# Fitting a minibinder to an SRPBCC domain

A tryptophan sits on a strand of this target, with acidic side chains nearby and a group of aromatic residues on the helices beyond. The target is an SRPBCC domain-containing protein from Galactobacter caseinivorans, and the binder is a helical protein of 80 residues. Every structure and binding effect described here is computed, and none is measured.

Target sequence: MVSVELQIPGDAASAAEGFFDYLHLWWPVNLYSVSGSGAQLWWDQAGLLEDTERDERVQLGASLLWSPPQGAAVKMGVPGAEGDEWEVRIEDRGVAAHVTFTAPLPRHQPGQEAQPVPTDLWEQVMGFYARFMGAGKD

Starting binder: MSEEELEEINEEFKELMKEFIELAEEFKKAKDDEEKKEDFKDLKSHIQELKQYFMEFPDDLSDENKKKIKIIAKIFRKLR

Co-folded model of the target and the binder:
């Protein structure tokens, strides 16, 4: 189980907008996705979804909770992560929002049993979110 | 990265966003299903190019470009 905690400038509403409404821009599909560089990932009330390069919609995880701006959770259904629960929680902290992504490390890349994921996968993924939001190291 | 390289990256990103807007207008004007399907593929390709710039240069995009990409993303979400 991995937890990545970030401080994101702004309030919980803006952090949630950045996380969910723009996920297709900041999520590094080359690090984790079913179809790789041509994919777009979306996380909305239907769950975690991938639009493939061939315009096929694949559900990666079914929605367990959809409660922006406070957070969301999905139950994963892809090989390597099946049955795992991923959660994002967002809390107001005044001038910043505290964003916590909690998920097990997937056993391997989706649909590719021979391809393990990096041990710092979630740190890397959430690093793109943080940079998209203008947070991070100065 | 030199000041010149940084400026070039941001100008290229801005040009890609202008092209996306033009493609979005073409998509809205498309009259038959085959034309809309082809135009949407062009829109998706442009979004992926913009994304590649962010993934490659996440710390180098101007505040103005970061504000504008949100508008682009919102347009794409509505057309998807």
């Amino acid at each position: 189980m991995v937890s990545v905690e970030l401080q994101i400038p702004g309030d919980a509403a803006s952090a949630a907008e950045g996380f969910f409404d723009y996920l297709h821009l900041w999520w590094p599909v080359n690090l984790y996705s079913v179809s790789g560089s041509g994919a777009q990932l979306w996380w909305d009330q239907a769950g975690l979804l991938e639009d493939t390069e061939r315009d096929e919609r694949v559900q990666l995880g079914a929605s367990l909770l959809w409660s922006p701006p406070q957070g969301a959770a999905v139950k994963m259904g892809v090989p390597g992560a099946e049955g795992d629960e991923w959660e994002v929680r967002i809390e107001d902290r005044g001038v910043a929002a505290h964003v916590t992504f909690t998920a097990p490390l997937p056993r391997h890349q989706p649909g590719q049993e021979a391809q393990p994921v990096p041990t710092d996968l979630w740190e890397q993924v959430m690093g793109f979110y943080a940079r998209f939001m203008g947070a991070g190291k100065d | 990265m030199s000041e010149e390289e940084l400026e070039e990256i941001n100008e290229e990103f801005k040009e890609l966003m202008k092209e996306f807007i033009e493609l979005a207008e073409e998509f809205k004007k498309a009259k038959d299903d085959e034309e809309k399907k082809e135009d949407f593929k062009d829109l998706k390709s442009h979004i992926q190019e913009l994304k590649q710039y962010f993934m490659e240069f996440p710390d180098d995009l101007s505040d103005e470009n970061k504000k504008k990409i949100k508008i682009i993303a919102k347009i794409f979400r509505k057309l998807r």

Each mutant is built on the current lead, the best design so far, and compared with it.

## Along the binder's helix 2

The binder's Lys44 rests against the target's Gln40, hydrogen-bonds to the Thr52 backbone and forms a salt bridge with Asp55. What does p.Lys44Arg do? The mutant is a better predicted binder and becomes the current lead. Arginine hydrogen-bonds to the target backbone at Gly38, Asp51 and Thr52 and touches Gln40 and Glu53. Its broad guanidinium group probably suits a surface so rich in acceptors.

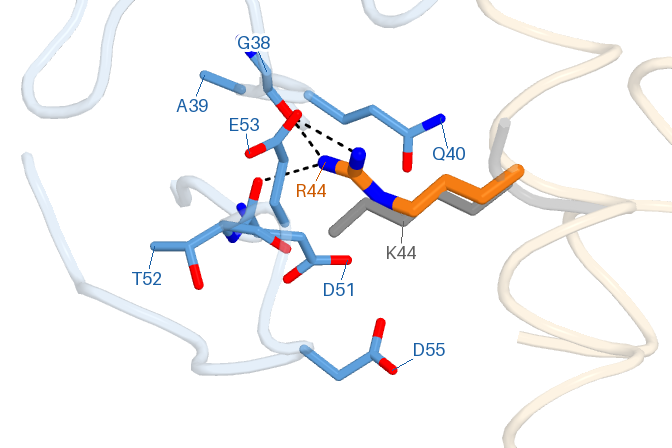
The p.Lys44Arg swap near the target's Gly38, Gln40, Asp51, Thr52 and Asp55, with the old side chain gray, the new one orange and target residues blue. Dashes in these pictures mark polar contacts in a single prediction; the discussion ignores those that don't recur across predictions.

Further along, the binder's Pro58 touches the target's Arg131. How does p.Pro58Phe fare? It comes out ahead in the prediction and is carried forward. The ring keeps Arg131 and also reaches the target's Phe132, so the gain plausibly comes from covering more nonpolar surface.

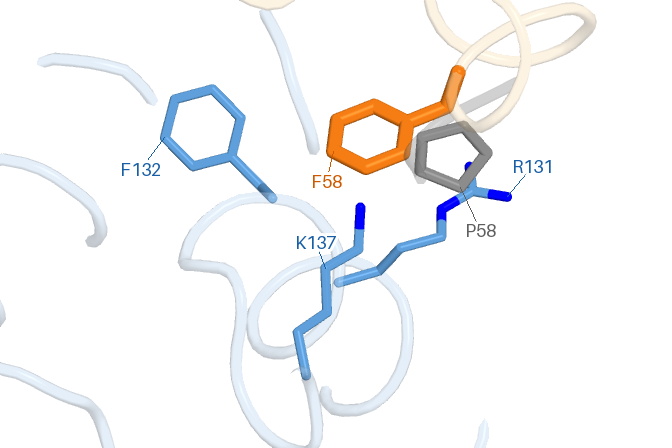
The p.Pro58Phe swap beside the target's Arg131 and Phe132.

The binder's Lys51 lies against the target's Leu25 and hydrogen-bonds to the His24 and Trp27 backbone, while its Met55 touches the target's Trp26 and Phe128. What if p.Lys51Arg and p.Met55Ile come together? The result is a better predicted binder, and both swaps stay. Arginine keeps Leu25 and the Trp27 bond, drops the His24 bond and adds Val29; isoleucine retains only Phe128. Arginine's reach may help, but neither swap can be credited alone.

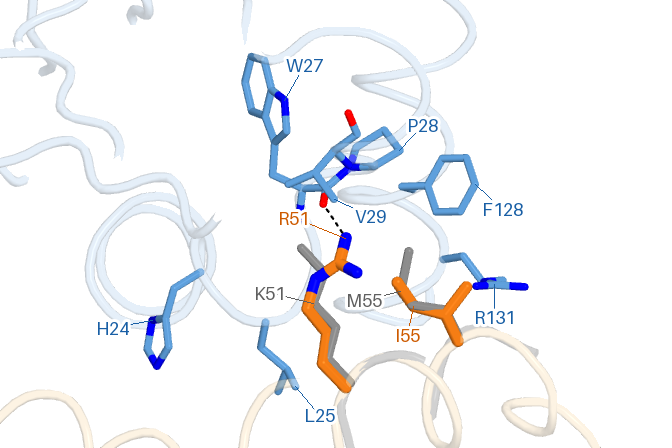
The p.Lys51Arg and p.Met55Ile swaps among the target's Leu25, Trp27, Val29 and Phe128.

## The binder's tail, helix 3 and the target's strands

In the binder's tail, Arg80 leans on the target's Trp42 and pairs with Asp51, but also sits near the like charge of Arg57. What follows from p.Arg80Gln? This mutant falls far behind in the prediction. Glutamine still touches Trp42 but cannot form the salt bridge, which apparently matters more than any repulsion from Arg57.

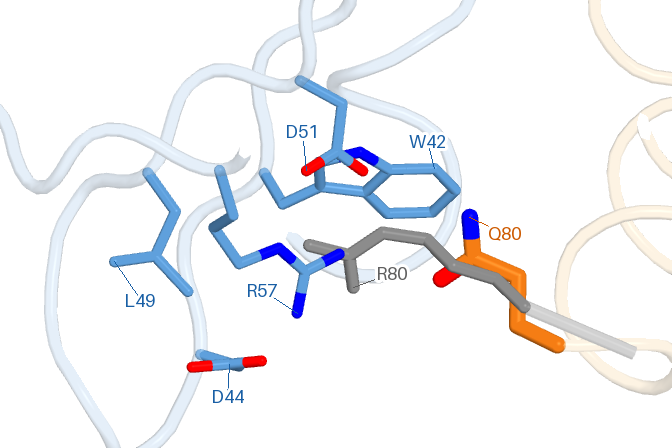
The p.Arg80Gln swap near the target's Trp42, Asp51 and Arg57.

On helix 3, the binder's Lys70 lies against the target's Tyr22 and Phe132. How does p.Lys70Tyr do among these rings? It is a much poorer predicted binder. Tyrosine touches Phe132 and hydrogen-bonds to its backbone but leaves Tyr22, and the binder's Phe54 and Phe58 each lose contact with part of the target. A rigid ring may fit here less easily than a flexible, charged chain.

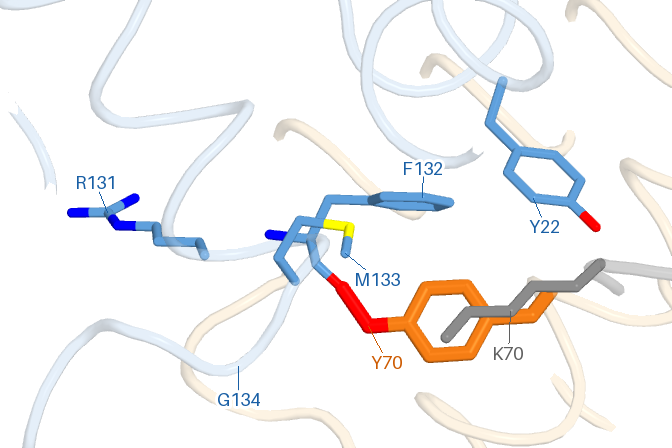
The p.Lys70Tyr swap beside the target's Tyr22 and Phe132.

Facing the strands, the binder's Lys41 grazes the target's Asp55, and its Arg44 now hydrogen-bonds to the target's Gln40 and forms salt bridges with Asp51 and Asp55. What happens with p.Lys41Leu plus p.Arg44Phe? The pair comes out far behind in the prediction, and the binder can no longer be placed reliably. Setting nonpolar groups against acids is a likely cause, though the swaps' separate effects are unknown.

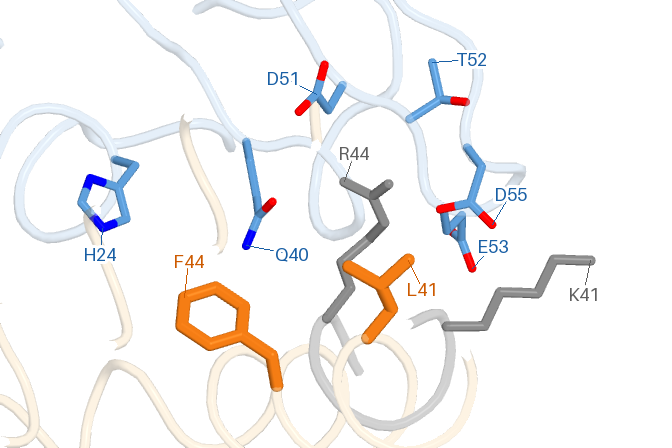
The p.Lys41Leu and p.Arg44Phe swaps, laid onto the earlier design's pose, near the target's Gln40, Asp51 and Asp55.

The binder's Ala73 touches the target's Tyr22, and its backbone hydrogen-bonds to His24. What about p.Ala73Arg? The mutant is a far poorer predicted binder, with no trustworthy arrangement of the complex. Helix 3 probably sits too close to the target here to admit a long side chain.

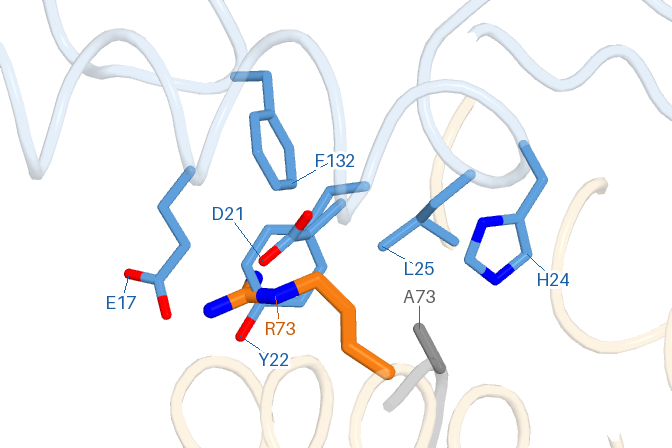
The p.Ala73Arg swap, laid onto the earlier design's pose, near the target's Asp21, Tyr22, His24 and Leu25.

## The middle of helix 2

The binder's Arg51 spans the target's Leu25 and Val29 and hydrogen-bonds to the Trp27 backbone. Where does p.Arg51Gly leave the design? It ends up far behind in the prediction. Glycine only brushes Leu25, and the binder's Gln48, Phe54 and Ala73 also give up interactions. Removing the side chain likely leaves a gap, and glycine may loosen the helix too.

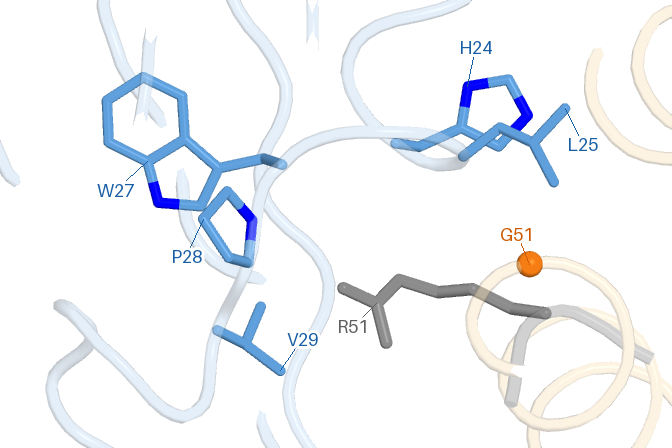
The p.Arg51Gly swap near the target's Leu25, Trp27 and Val29.

A turn away, the binder's Gln48 hydrogen-bonds to the target's Ser37 and Ala39 backbone, and both touches and bonds to Gln40. What is the effect of p.Gln48Asn? It gives a better predicted binder, which takes over as the current lead. Asparagine bonds to Gln40 and the Gly38 backbone, while the binder's Arg51 moves its hydrogen bonds from Trp27 to Ser37 and Ala39. The shorter amide seems to make room for its neighbor at this loop.

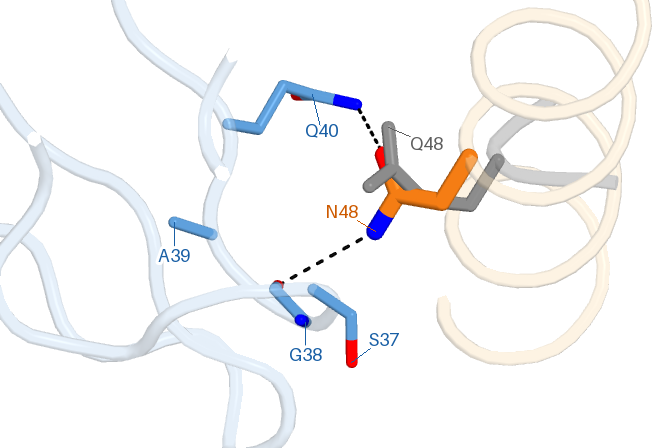
The p.Gln48Asn swap beside the target's Ser37, Gly38, Ala39 and Gln40.

The binder's Phe54 rests on the target's Leu25 and Phe132. How does p.Phe54Asn compare? It comes out behind in the prediction. Asparagine keeps Leu25 but loses Phe132, and a small polar group is presumably a weaker partner for this nonpolar patch.

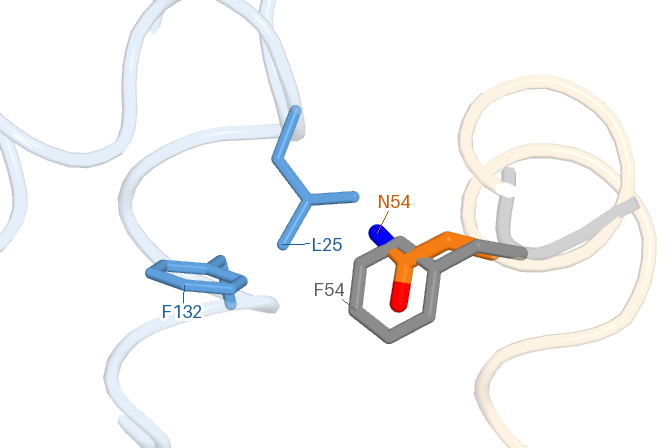
The p.Phe54Asn swap near the target's Leu25 and Phe132.

The binder's Arg51 now links the target's Leu25 and Val29 with the Ser37 and Ala39 backbone. What does p.Arg51Thr bring? This is a much poorer predicted binder, and its position on the target is uncertain. Like glycine, threonine is short, uncharged and less suited to a helix, which suggests that the site needs the reach of a long basic side chain.

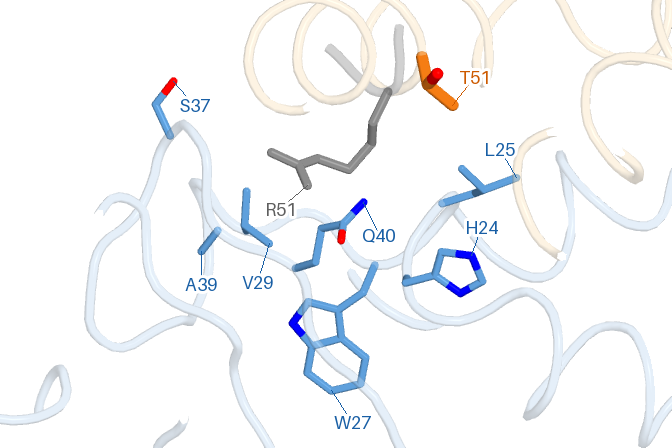
The p.Arg51Thr swap near the target's Leu25, Val29, Ser37 and Ala39.

## The face of helix 3

The binder's Lys70 still lies against the target's Tyr22 and Phe132. What would p.Lys70Trp do there? It lands far behind in the prediction. Tryptophan keeps both partners, adds Gly18 and Met133, and hydrogen-bonds to the Phe132 backbone, so the local contacts do not explain the loss. As with tyrosine, the positive charge is gone and the binder's Phe54 leaves the target's Leu25, hinting that either ring disturbs the wider fit.

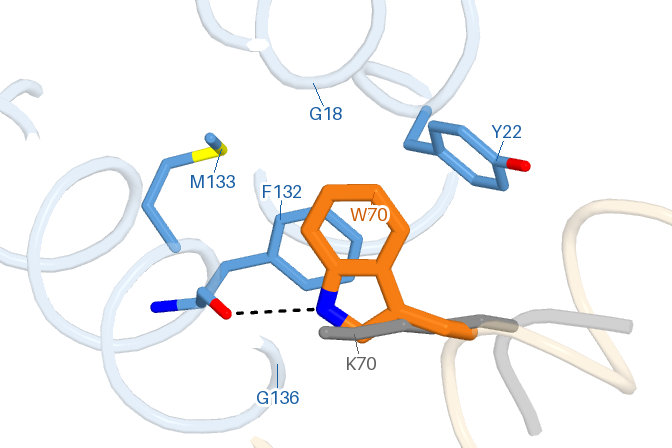
The p.Lys70Trp swap among the target's Gly18, Tyr22, Phe132 and Met133.

The binder's Phe76 sits against the target's Gln40 and Trp42. How does p.Phe76Leu fare? The mutant is a far poorer predicted binder. Leucine only skims His24, Gln40 and Trp42. It is nonpolar, but probably lacks the size and flat face needed to meet the tryptophan.

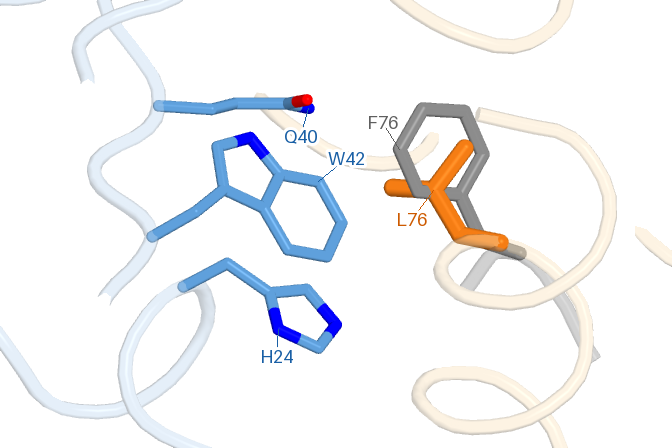
The p.Phe76Leu swap near the target's His24, Gln40 and Trp42.

And p.Phe76His, which sets a different ring by the target's Gln40 and Trp42? It comes out far behind in the prediction. Histidine touches Trp42 and both touches and hydrogen-bonds to His24, but loses Gln40. The new bond apparently cannot make up for a smaller, more polar ring.

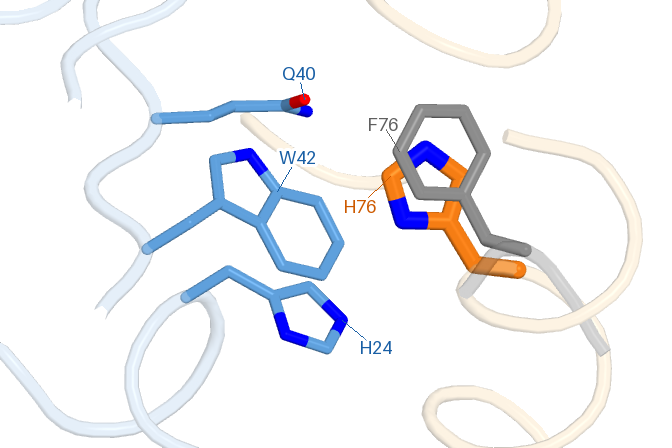
The p.Phe76His swap beside the target's His24, Gln40 and Trp42.

What if p.Phe76Gly removes the side chain facing the target's Gln40 and Trp42? The design is a much poorer predicted binder and settles into no dependable pose. Together, the swaps at this position point to a need for a large, nonpolar aromatic face.

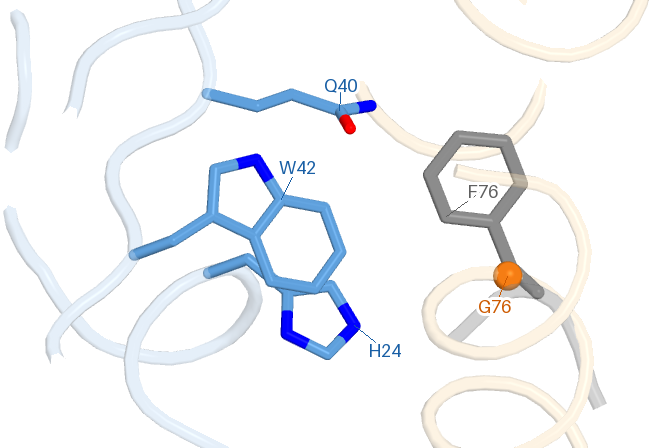
The p.Phe76Gly swap near the target's His24, Gln40 and Trp42.

The binder's Ile69 touches the target's Leu25. What comes of p.Ile69Val? The mutant is about level in the prediction, so the current lead keeps isoleucine. Valine still reaches Leu25, suggesting that the extra carbon contributes little.

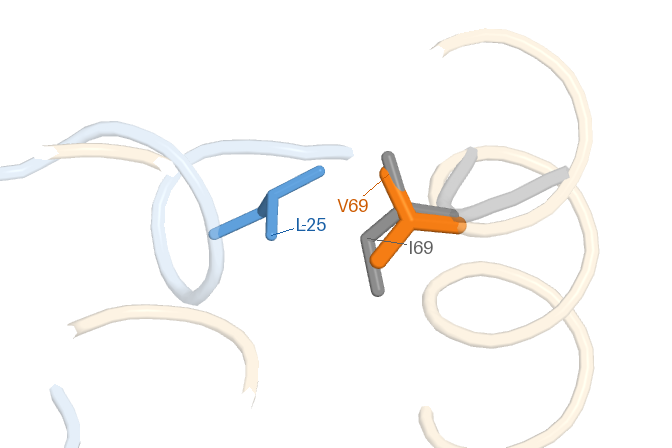
The p.Ile69Val swap beside the target's Leu25.

## The whole interface

The best design carries p.Lys44Arg, p.Gln48Asn, p.Lys51Arg, p.Met55Ile and p.Pro58Phe. It is a far better predicted binder than the starting design, and its interface is modelled with confidence.

Final binder: MSEEELEEINEEFKELMKEFIELAEEFKKAKDDEEKKEDFKDLRSHINELRQYFIEFFDDLSDENKKKIKIIAKIFRKLR

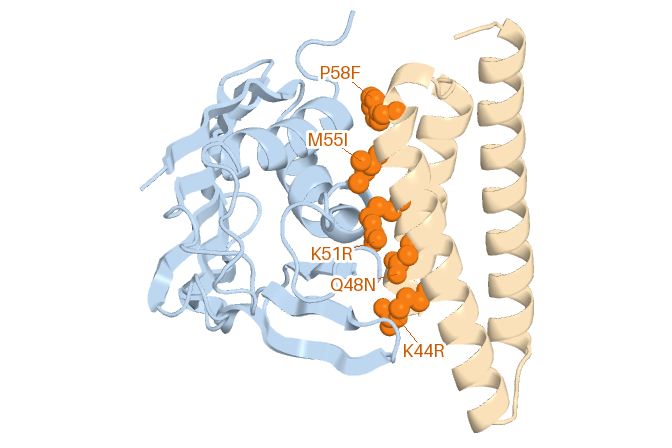
The final complex, with the target pale blue, the binder pale orange and the side chains that differ from the start as orange spheres.

Across the target's strands and loop, the predictions favor long basic side chains. The binder's Arg44 pairs with the target's Asp51 and Asp55, and its Arg80 with Asp51. The binder's Arg51 stretches from the target's Leu25 and Val29 to the loop backbone, beside a short amide at binder position 48. The binder's Lys74 and Arg77 also pair with the target's Glu17 and Asp21, though neither is tested by a swap.

Against the target's rings, the predictions favor phenylalanine at binder position 76, facing Trp42, and at 54 and 58, around Phe132. The binder's Ile55 meets the target's Phe128, with its own contribution unresolved, and either isoleucine or valine serves at binder position 69.

The predictions argue against neutralizing binder position 80, making 41 and 44 nonpolar together, shortening 51, or replacing the phenylalanines at 54 and 76 with smaller residues. They also favor keeping alanine at 73 and lysine at 70, where a bulky aromatic fares worse even when it touches more of the target.